# Tuning a nanobody against bacterial acylphosphatase

The target, bacterial acylphosphatase: MTKHVNIILEGMVQGVFFRESTLDKARELSIAGFILNQPDGSVFIEAEGDESSVATFVDWCKQGPPQANVQKCTTTDAEIKGFSEFEIHSV

The starting nanobody, numbered sequentially rather than by an antibody scheme: QVQLQESGGGLVEAGGSLRLSCLGSGLTGSIYAMGWFRQAPGKEREFVASISISDGSTNYADSVKGRFTISRDNAKNTVYLQMSSLKPEDTAVYYCAGDRPYYDTVWGQGTQVTVSS

Predicted complex (target, then binder):
């Protein structure tokens, strides 16, 4: 069953290779979607994939790469958009 | 403009050592962290090591912990990756990267490391 979640990460999440680490993790778990840095210092992600893979991916995002300090992770279910790959988007 | 240039790659026997260098030039003030990534033929790029510009804290992939050391020379605007106890599995193109929160990540062109058994 395919699931779509939107994820907002707050804390020390920019300048720590979060975007690149997330791309690597998404590819490992066969997650499609995108990640970007938001101007307010947060990270925004849309993630689509198998329901169990999406759950694993969200759990990983709560920790992030070793240099990150994720203080808040907000998830919202949303309609499937049909992404074919995971991309880093420009701000 | 920000540019990163790697050097120090080459051929080395298993168990050997290499030191990679990454020289930053241009407007490097936008970089908050420097790191090394690698990509073996037919595989996805993977994280190797990073160093924070603000406090010098370092992080490593599990596969290289205890064998690789990342360091930075602020005066020369250069980041190093000291690789020791090299294994054939470490064979890859190594890329230097700079995380810029307000811009796309900047990447070097890569340097080949080949570890022969």
């Amino acid at each position: 069953m395919t699931k779509h979640v939107n994820i907002i990460l707050e804390g020390m999440v920019q300048g720590v290779f979060f975007r690149e680490s997330t791309l690597d993790k998404a590819r490992e778990l066969s997650i499609a979607g995108f990640i970007l840095n938001q101007p307010d210092g947060s990270v925004f992600i849309e993630a689509e994939g198998d329901e169990s893979s999406v759950a694993t991916f969200v759990d990983w995002c709560k920790q992030g790469p070793p240099q990150a300090n994720v203080q808040k992770c907000t998830t919202t279910d949303a309609e499937i958009k049909g992404f074919s790959e995971f991309e880093i988007h420009s701000v | 403009q920000v540019q990163l240039q790697e050097s120090g790659g080459g051929l080395v026997e298993a168990g050997g050592s290499l030191r990679l260098s990454c020289l930053g030039s241009g407007l490097t003030g936008s970089i908050y962290a420097m790191g090394w990534f690698r990509q073996a033929p037919g595989k996805e790029r993977e994280f190797v090591a990073s160093i924070s510009i603000s406090d010098g804290s370092t992080n490593y992939a599990d596969s290289v912990k205890g064998r690789f050391t990342i360091s930075r020379d602020n005066a020369k605007n250069t980041v190093y990756l000291q690789m020791s106890s090299l294994k054939p599995e470490d064979t890859a193109v190594y890329y230097c990267a700079g995380d810029r929160p307000y811009y796309d990540t900047v990447w070097g062109q890569g340097t080949q490391v080949t570890v022969s058994s």

Every structure and binding outcome here was computed, and none was measured.

## Ser50→Tyr, Asp99→Asn, Arg100→Gln

We began with three binder residues. Ser50, in CDR2, touched the target's Phe17 and hydrogen-bonded to Gln67. In CDR3, Asp99 lay against Gly15 and Phe17, bonded to the Phe17 backbone and formed a salt bridge with Arg19, despite the like-charged Glu20 nearby. Arg100 made a backbone hydrogen bond with Arg19.

Predicted binding was far weaker, with no reliable placement on the target. Neutralizing Asp99 or crowding Phe17 could explain that. The starting design remained the template, our best so far.

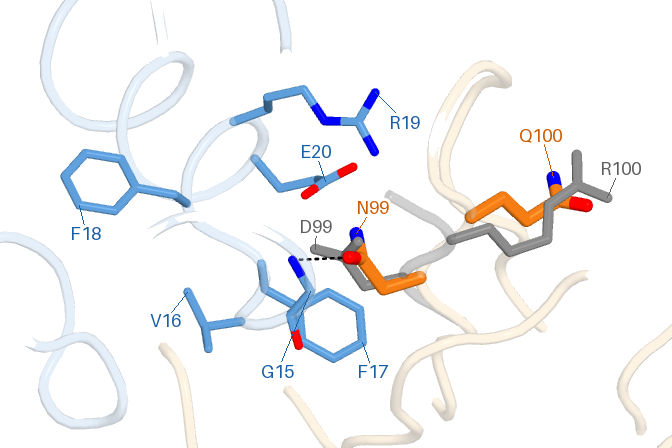
Asp99→Asn and Arg100→Gln near target Phe17, Arg19 and Glu20, with old side chains gray, new ones orange and target residues blue. Each close-up shows one of several predicted models, with close polar atoms joined by dashes; the text counts only contacts that most of the models share.

## Ala33→Val, Ser57→Tyr, Asn59→Arg

The binder's Ala33, in CDR1, rested on Phe17. In CDR2, Ser57 made a backbone hydrogen bond with Gln67, and Asn59 touched Pro66 and Gln67.

This variant had stronger predicted binding and became the template. Val33 reached Val16 as well as Phe17, Tyr57 kept the bond while covering Pro66 and Gln67, and Arg59 lay against Pro66. Larger side chains plausibly covered these target loops better. CDR3 also adjusted: Tyr102 gained contacts with Gln14, Pro39 and Gly41, while hydrogen bonds from Arg100, Pro101 and Asp104 disappeared.

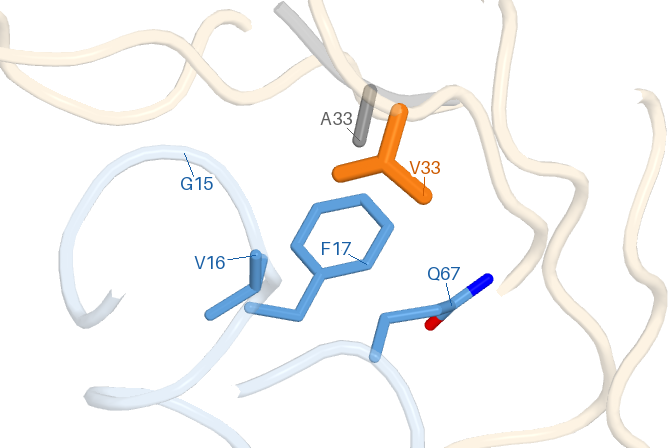
Ala33→Val beside target Val16 and Phe17.

## Asp99→Gly, Pro101→Leu, Asp104→Phe

Next came three changes in CDR3. Asp99 now bonded to the backbone of both Val16 and Phe17, Pro101 touched Gln14, and Asp104 met the target's last residues, Ser90 and Val91, bonding to the latter's backbone.

The variant could not be placed convincingly, and predicted binding was much weaker. Losing two carboxylates and a stiffening proline may have undone both the loop's bonds and its shape.

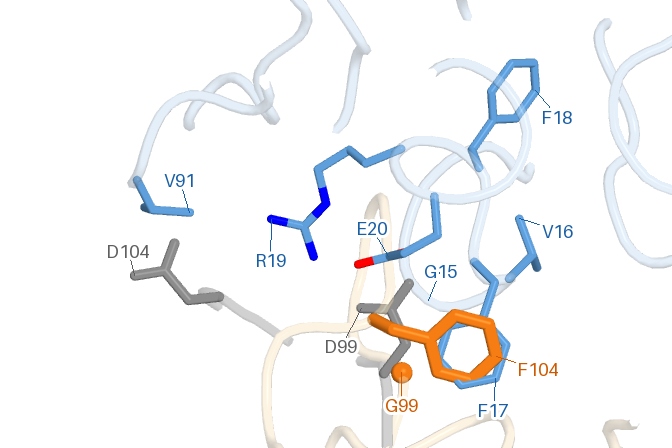
Asp99→Gly and Asp104→Phe near target Phe17, Arg19 and Val91, overlaid on the template's pose.

## Arg59→Ser, Asp99→Arg, Arg100→Lys

In the template, Arg59 leaned on Pro66, Asp99 paired with Arg19, and Arg100 only grazed Gly15, Arg19 and Asn37.

Again predicted binding was far weaker, and the pose uncertain. Charge reversal was the leading suspect, since Arg99 would face the target's Arg19 and could not accept backbone hydrogen bonds.

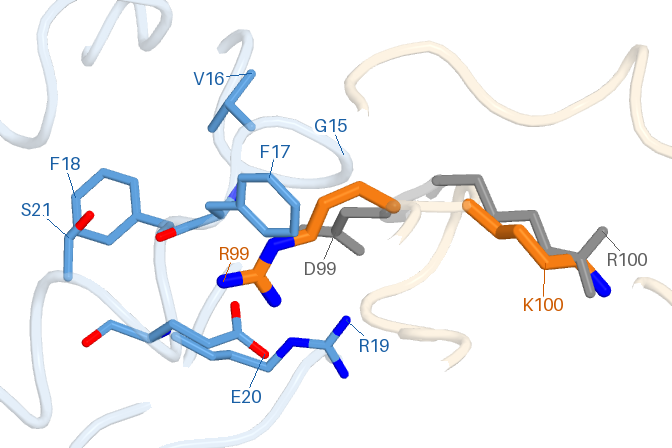
Asp99→Arg and Arg100→Lys near target Arg19 and Glu20, overlaid on the template's pose.

## Tyr57→Val, Pro101→Leu

Here the binder's Tyr57 covered Pro66 and Gln67, while Pro101 sat against Gln14.

Much weaker predicted binding followed, without a dependable pose. Valine has less reach than tyrosine, and leucine lacks proline's backbone restraint. Either could have mattered.

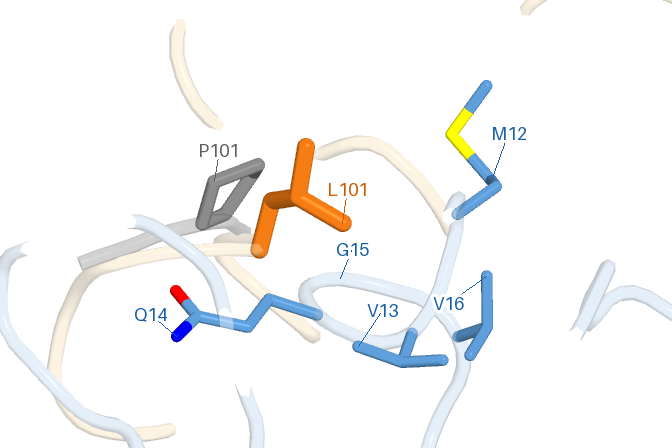
Pro101→Leu near target Gln14 and Gly15, overlaid on the template's pose.

## Val33→Ala, Tyr102→Arg, Asp104→Val

Val33 touched Val16 and Phe17. Tyr102 lay against Pro39 and Gly41, with a backbone bond to Gln14, and Asp104 held Ser90 and Val91.

The variant was predicted to bind far more weakly and found no clear position. Alanine had served in the starting design, so suspicion fell more on CDR3, where polar Asp104 was lost and a positive charge added.

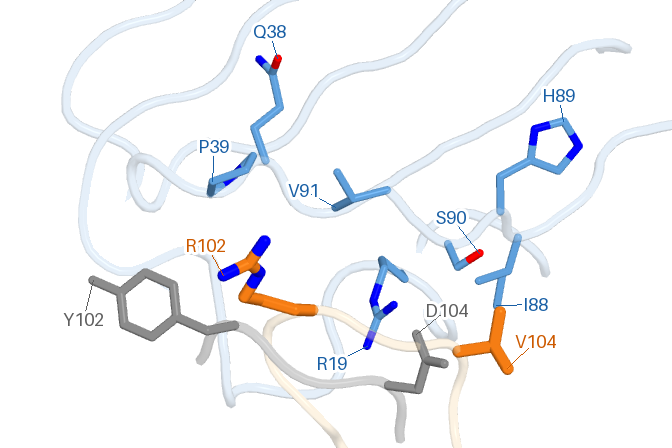
Tyr102→Arg and Asp104→Val near target Pro39, Ser90 and Val91.

## Gly35→Glu, Tyr57→Ser, Asp99→Pro

The binder's Gly35, in CDR1, just brushed Phe17. Tyr57 covered Pro66 and Gln67, and Asp99 gripped the Val16–Phe17 backbone and Arg19.

Predicted binding became far weaker, with no credible complex. Glutamate may have pushed charge against the Phe17 ring, while proline could supply none of Asp99's side-chain bonds.

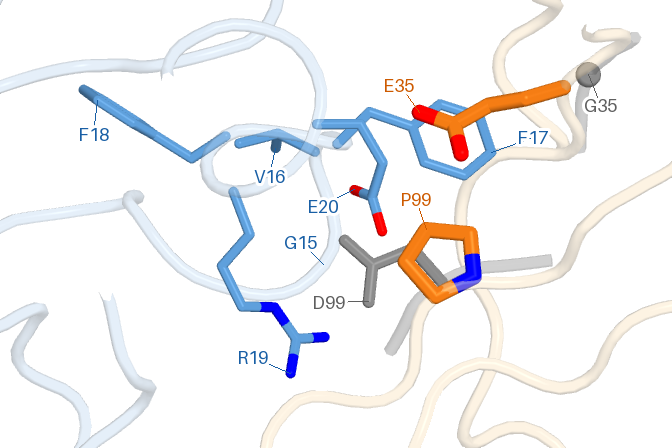
Asp99→Pro and Gly35→Glu near target Phe17 and Arg19, overlaid on the template's pose.

## Ser50→Thr, Tyr57→Arg

Both changes fell in CDR2, where Ser50 touched Phe17 and Tyr57 lay over Pro66 and Gln67.

Predicted binding was about the same, so the template stayed. Thr50 kept Phe17 and hydrogen-bonded to Gln67, Arg57 bonded to the Pro66 backbone, and Val33 reached Gln67. The new contacts apparently offset the loss of the aromatic ring.

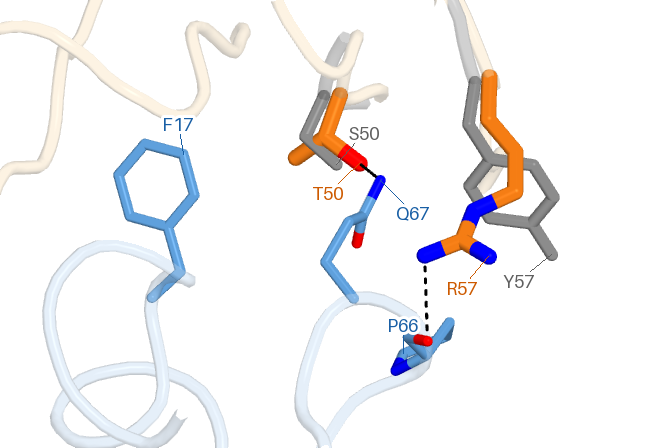
Ser50→Thr and Tyr57→Arg beside target Phe17, Pro66 and Gln67.

## Gly35→Asp, Gly98→Pro, Asp104→Gly

Gly35 and CDR3's Gly98 both skimmed Phe17, while Asp104 engaged Ser90 and Val91.

This combination gave much weaker predicted binding and no settled pose. The two glycines may have been leaving room for the target's ring, although the loss of Asp104 was another candidate.

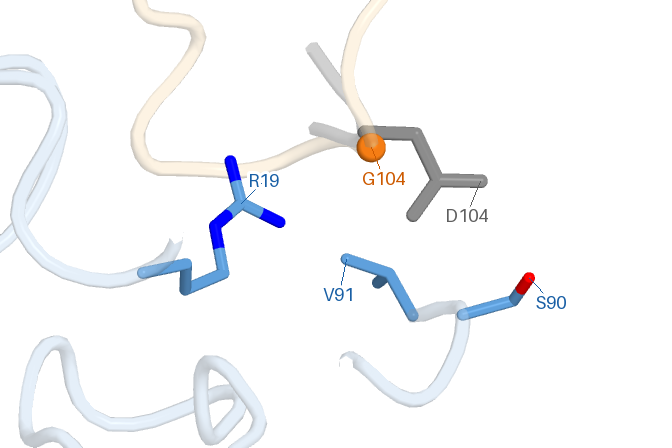
Asp104→Gly near target Ser90 and Val91, overlaid on the template's pose.

## Gly98→Ile, Asp104→Glu, Thr105→Trp

Within CDR3, Gly98 bordered Phe17 and Asp104 bonded to Val91. Thr105 nestled against Glu20 and hydrogen-bonded to both it and Arg19.

Binding was predicted to be far weaker, and the placement was unreliable. All three side chains grew, so crowding was plausible, and tryptophan removed the hydroxyl facing the target's helix.

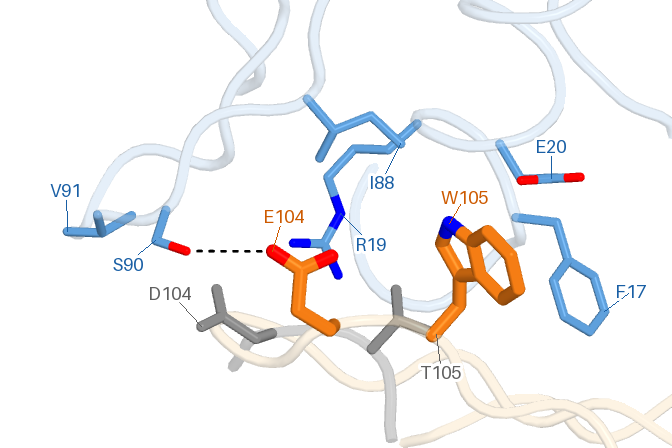
Thr105→Trp and Asp104→Glu near target Arg19, Glu20 and Val91.

## Val33→Thr, Ser50→Met, Tyr102→Gly

Now each CDR took one change. Val33 touched Val16 and Phe17, Ser50 touched Phe17, and Tyr102 met Gln14, Pro39 and Gly41.

Predicted binding was stronger, and this became the template. Thr33 stayed against Phe17 and added a hydrogen bond to the Gly15 backbone, while Met50 spanned Phe17 and Gln67. Gly102 kept the backbone bond to Gln14, which needs no side chain. The new hydroxyl and flexible methionine probably outweighed the lost contacts, including Tyr57's with Pro66, though no change was tested alone.

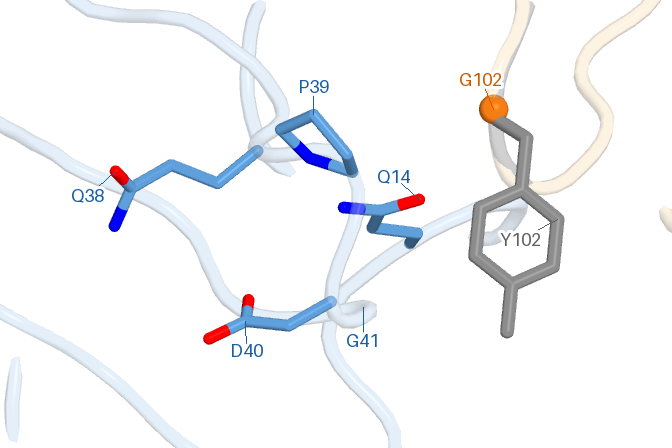
Tyr102→Gly near target Gln14, Pro39 and Gly41.

## Tyr32→His, Asp99→Phe, Thr105→Asp

CDR1's Tyr32 lay on Gly15, Asp99 held its backbone bonds and salt bridge, and Thr105 touched Phe17 while bonding to Arg19 and Glu20.

The result was far weaker predicted binding, with no trustworthy pose. Phenylalanine could not replace Asp99's polar bonds, and Asp105 may have been repelled by the target's Glu20.

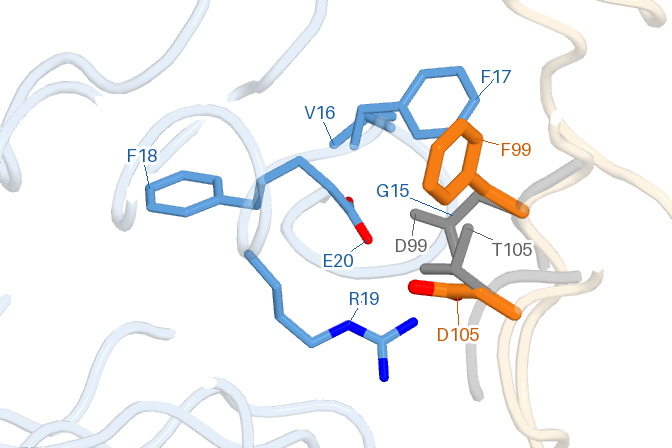
Asp99→Phe and Thr105→Asp near target Arg19 and Glu20, overlaid on the template's pose.

## Tyr32→Leu, Ser52→Ile

The binder's Tyr32 rested on Gly15, whereas Ser52, in CDR2, had no lasting contact with the target.

The pair made predicted binding stronger and was carried into the template. Leu32 still touched Gly15, and Ile52 just reached Gln67. Such small contact differences did not explain the gain.

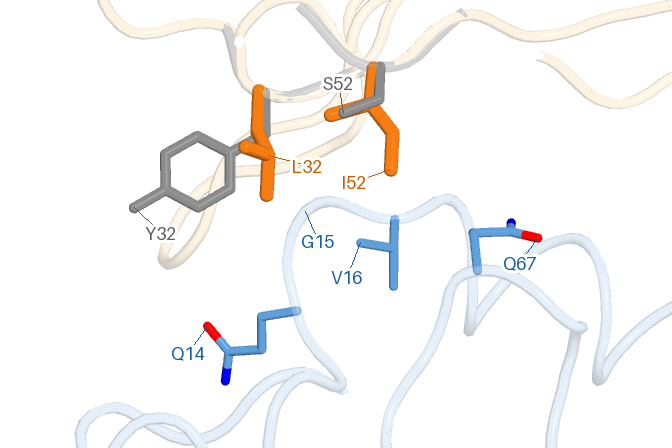
Tyr32→Leu and Ser52→Ile near target Gly15 and Gln67.

## Thr33→Val, Asp99→Asn, Gly102→Glu

Thr33 bonded to the Gly15 backbone, Gly102 to Gln14, and Asp99 to Val16, Phe17 and Arg19.

Predicted binding was much weaker, and no clear complex emerged. Val33 had worked earlier, whereas Asn99 had now accompanied two large losses. That suggested aspartate's charge mattered beyond its shape, although Glu102 could have contributed.

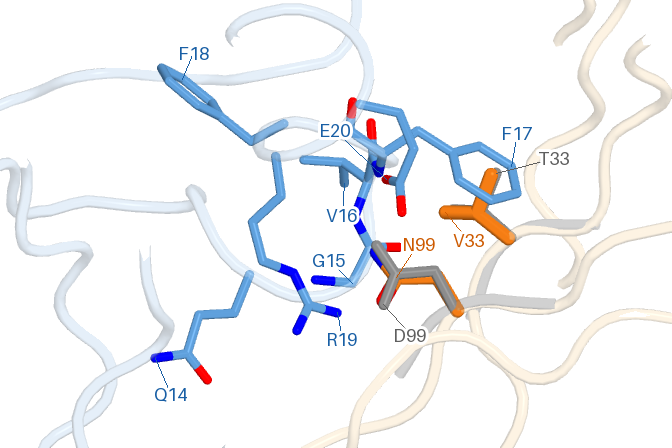
Asp99→Asn and Thr33→Val near target Gly15, Phe17 and Arg19, overlaid on the template's pose.

## Arg59→Leu, Gly102→Tyr

By now Arg59 both touched Pro66 and hydrogen-bonded to Gln67. Gly102 retained its backbone bond with Gln14.

This variant's predicted binding was far weaker, and the binder shifted. Leu59 merely touched Gln67, while Tyr102 met Pro39 and Val91 without the Gln14 bond. The binder's Phe47 and Met50 gained contacts, but Leu32 left Gly15, Phe37 left Glu20, and Glu44 lost its close fit with Arg27 and approached the like-charged Glu28. Earlier templates had tolerated Tyr102, so the cause may have been losing Arg59, or tyrosine's fit in this newer context.

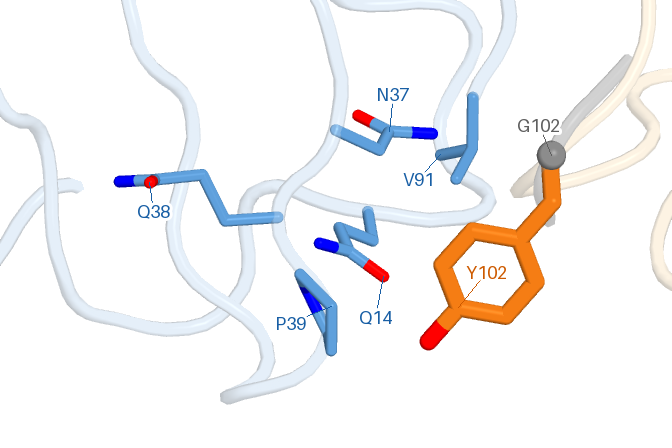
Gly102→Tyr near target Gln14, Pro39 and Val91, with the old binder overlaid on the new pose.

## Thr33→Phe, Tyr103→Lys, Asp104→Asn

Thr33 sat against Phe17 and bonded to Gly15. In CDR3, Tyr103 made a backbone bond with Arg19, and Asp104 bonded to Val91.

We saw far weaker predicted binding and no firm placement. Phenylalanine may have overfilled a site that had accepted only small residues, and CDR3 became more positive near the target's Arg19.

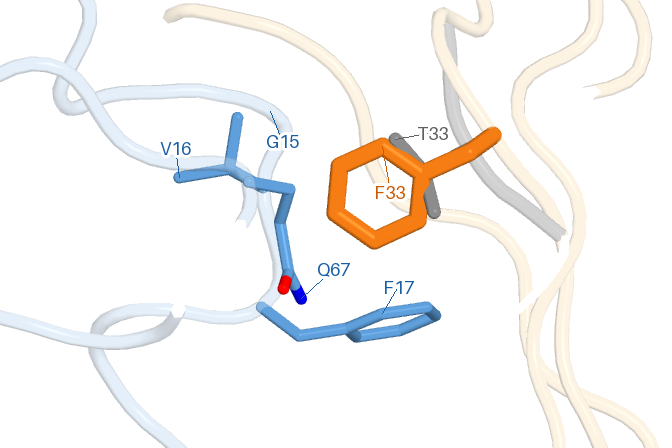
Thr33→Phe near target Gly15, Val16 and Phe17.

## Asp99→Leu, Asp104→Gly

These changes replaced both CDR3 aspartates, one holding Arg19 and the Val16–Phe17 backbone, the other Ser90 and Val91.

Without them, predicted binding was much weaker and the pose unresolved. Leucine roughly matches aspartate's shape but cannot form its side-chain bonds, which pointed to polar chemistry at one or both sites.

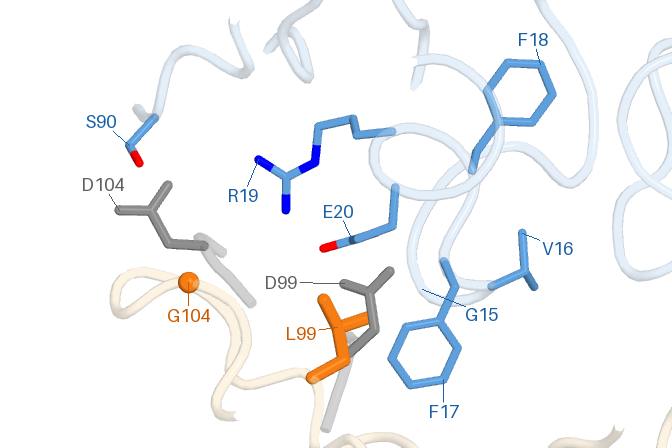
Asp99→Leu and Asp104→Gly near target Phe17, Arg19 and Ser90.

## Arg59→Ser, Pro101→Ala

The binder's Arg59 engaged Pro66 and Gln67, and Pro101 fitted against Gln14 and Gly15.

Predicted binding was weaker, so the template stood. Ser59 and Ala101 faced the same target residues but scarcely reached them, suggesting that the shorter side chains left gaps.

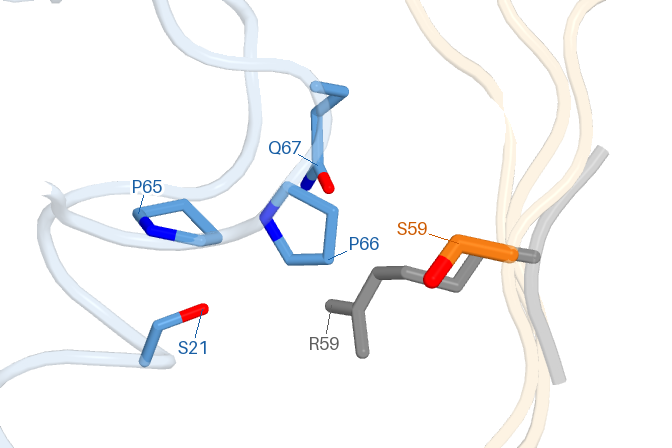
Arg59→Ser beside target Pro66 and Gln67.

## Ala97→Thr, Asp99→Ser, Thr105→Ser

In CDR3, Ala97 touched Phe17, Asp99 paired with Arg19, and Thr105 lay against Phe17 and Glu20 while bonding to Arg19 and Glu20.

The variant was predicted to bind far more weakly, with no convincing pose. Ser99 lacked the charge for a salt bridge, and Thr97 may have crowded Phe17.

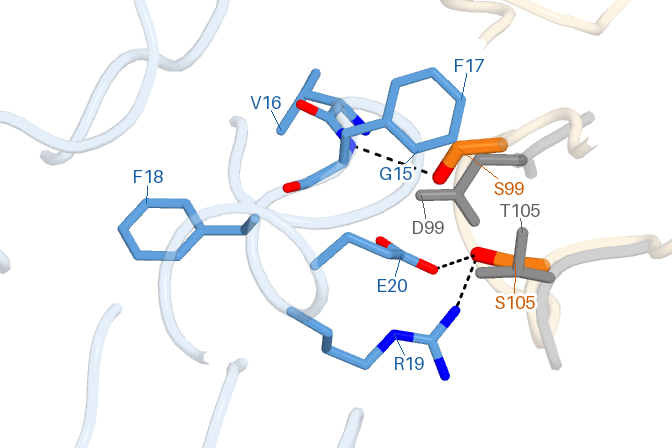
Asp99→Ser and Thr105→Ser near target Phe17, Arg19 and Glu20.

## What the target wants from a binder

The best design carried Tyr32→Leu, Ala33→Thr, Ser50→Met, Ser52→Ile, Ser57→Tyr, Asn59→Arg and Tyr102→Gly. Its modelled interface was confident, and its predicted binding far stronger than at the start.

Its sequence: QVQLQESGGGLVEAGGSLRLSCLGSGLTGSILTMGWFRQAPGKEREFVAMIIISDGYTRYADSVKGRFTISRDNAKNTVYLQMSSLKPEDTAVYYCAGDRPGYDTVWGQGTQVTVSS

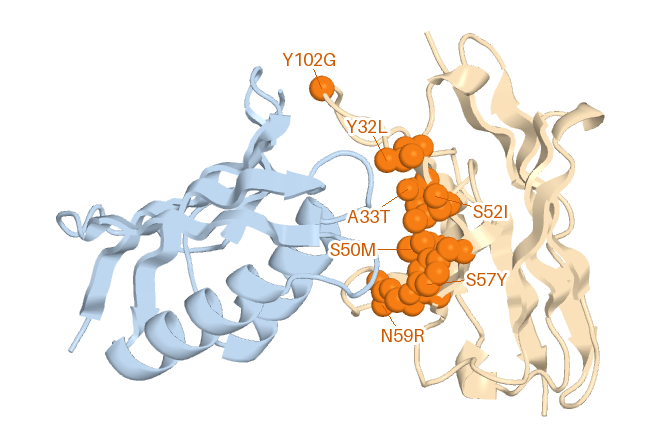
The final complex, with the target pale blue, the binder pale orange and side chains that differ from the start as orange spheres.

The predictions favored a snug, largely nonpolar surround for the target's Phe17, built from the binder's Thr33, Phe37, Met50, Ala97 and Thr105, with glycines at 35 and 98 leaving room. The target's Gln14–Phe17 loop suited hydrogen bonds from Thr33, Asp99 and the Gly102 backbone, with Leu32 and Pro101 fitted alongside.

On the adjoining helix, they favored Asp99's negative charge against Arg19 and Thr105's hydroxyl by Arg19 and Glu20. In the framework, which was never varied, Trp107 touched Glu20 and Glu44 paired with Arg27. Asp104 held Ser90 and Val91, while Pro66 and Gln67 suited long, hydrogen-bonding side chains at binder positions 57 and 59.

Above all, the predictions argued against replacing Asp99 or Asp104, since every variant that did so lost its pose, though always alongside other changes. With the same caveat, they disfavored rings or charges crowded around Phe17, and the loss of Pro101 or Arg59.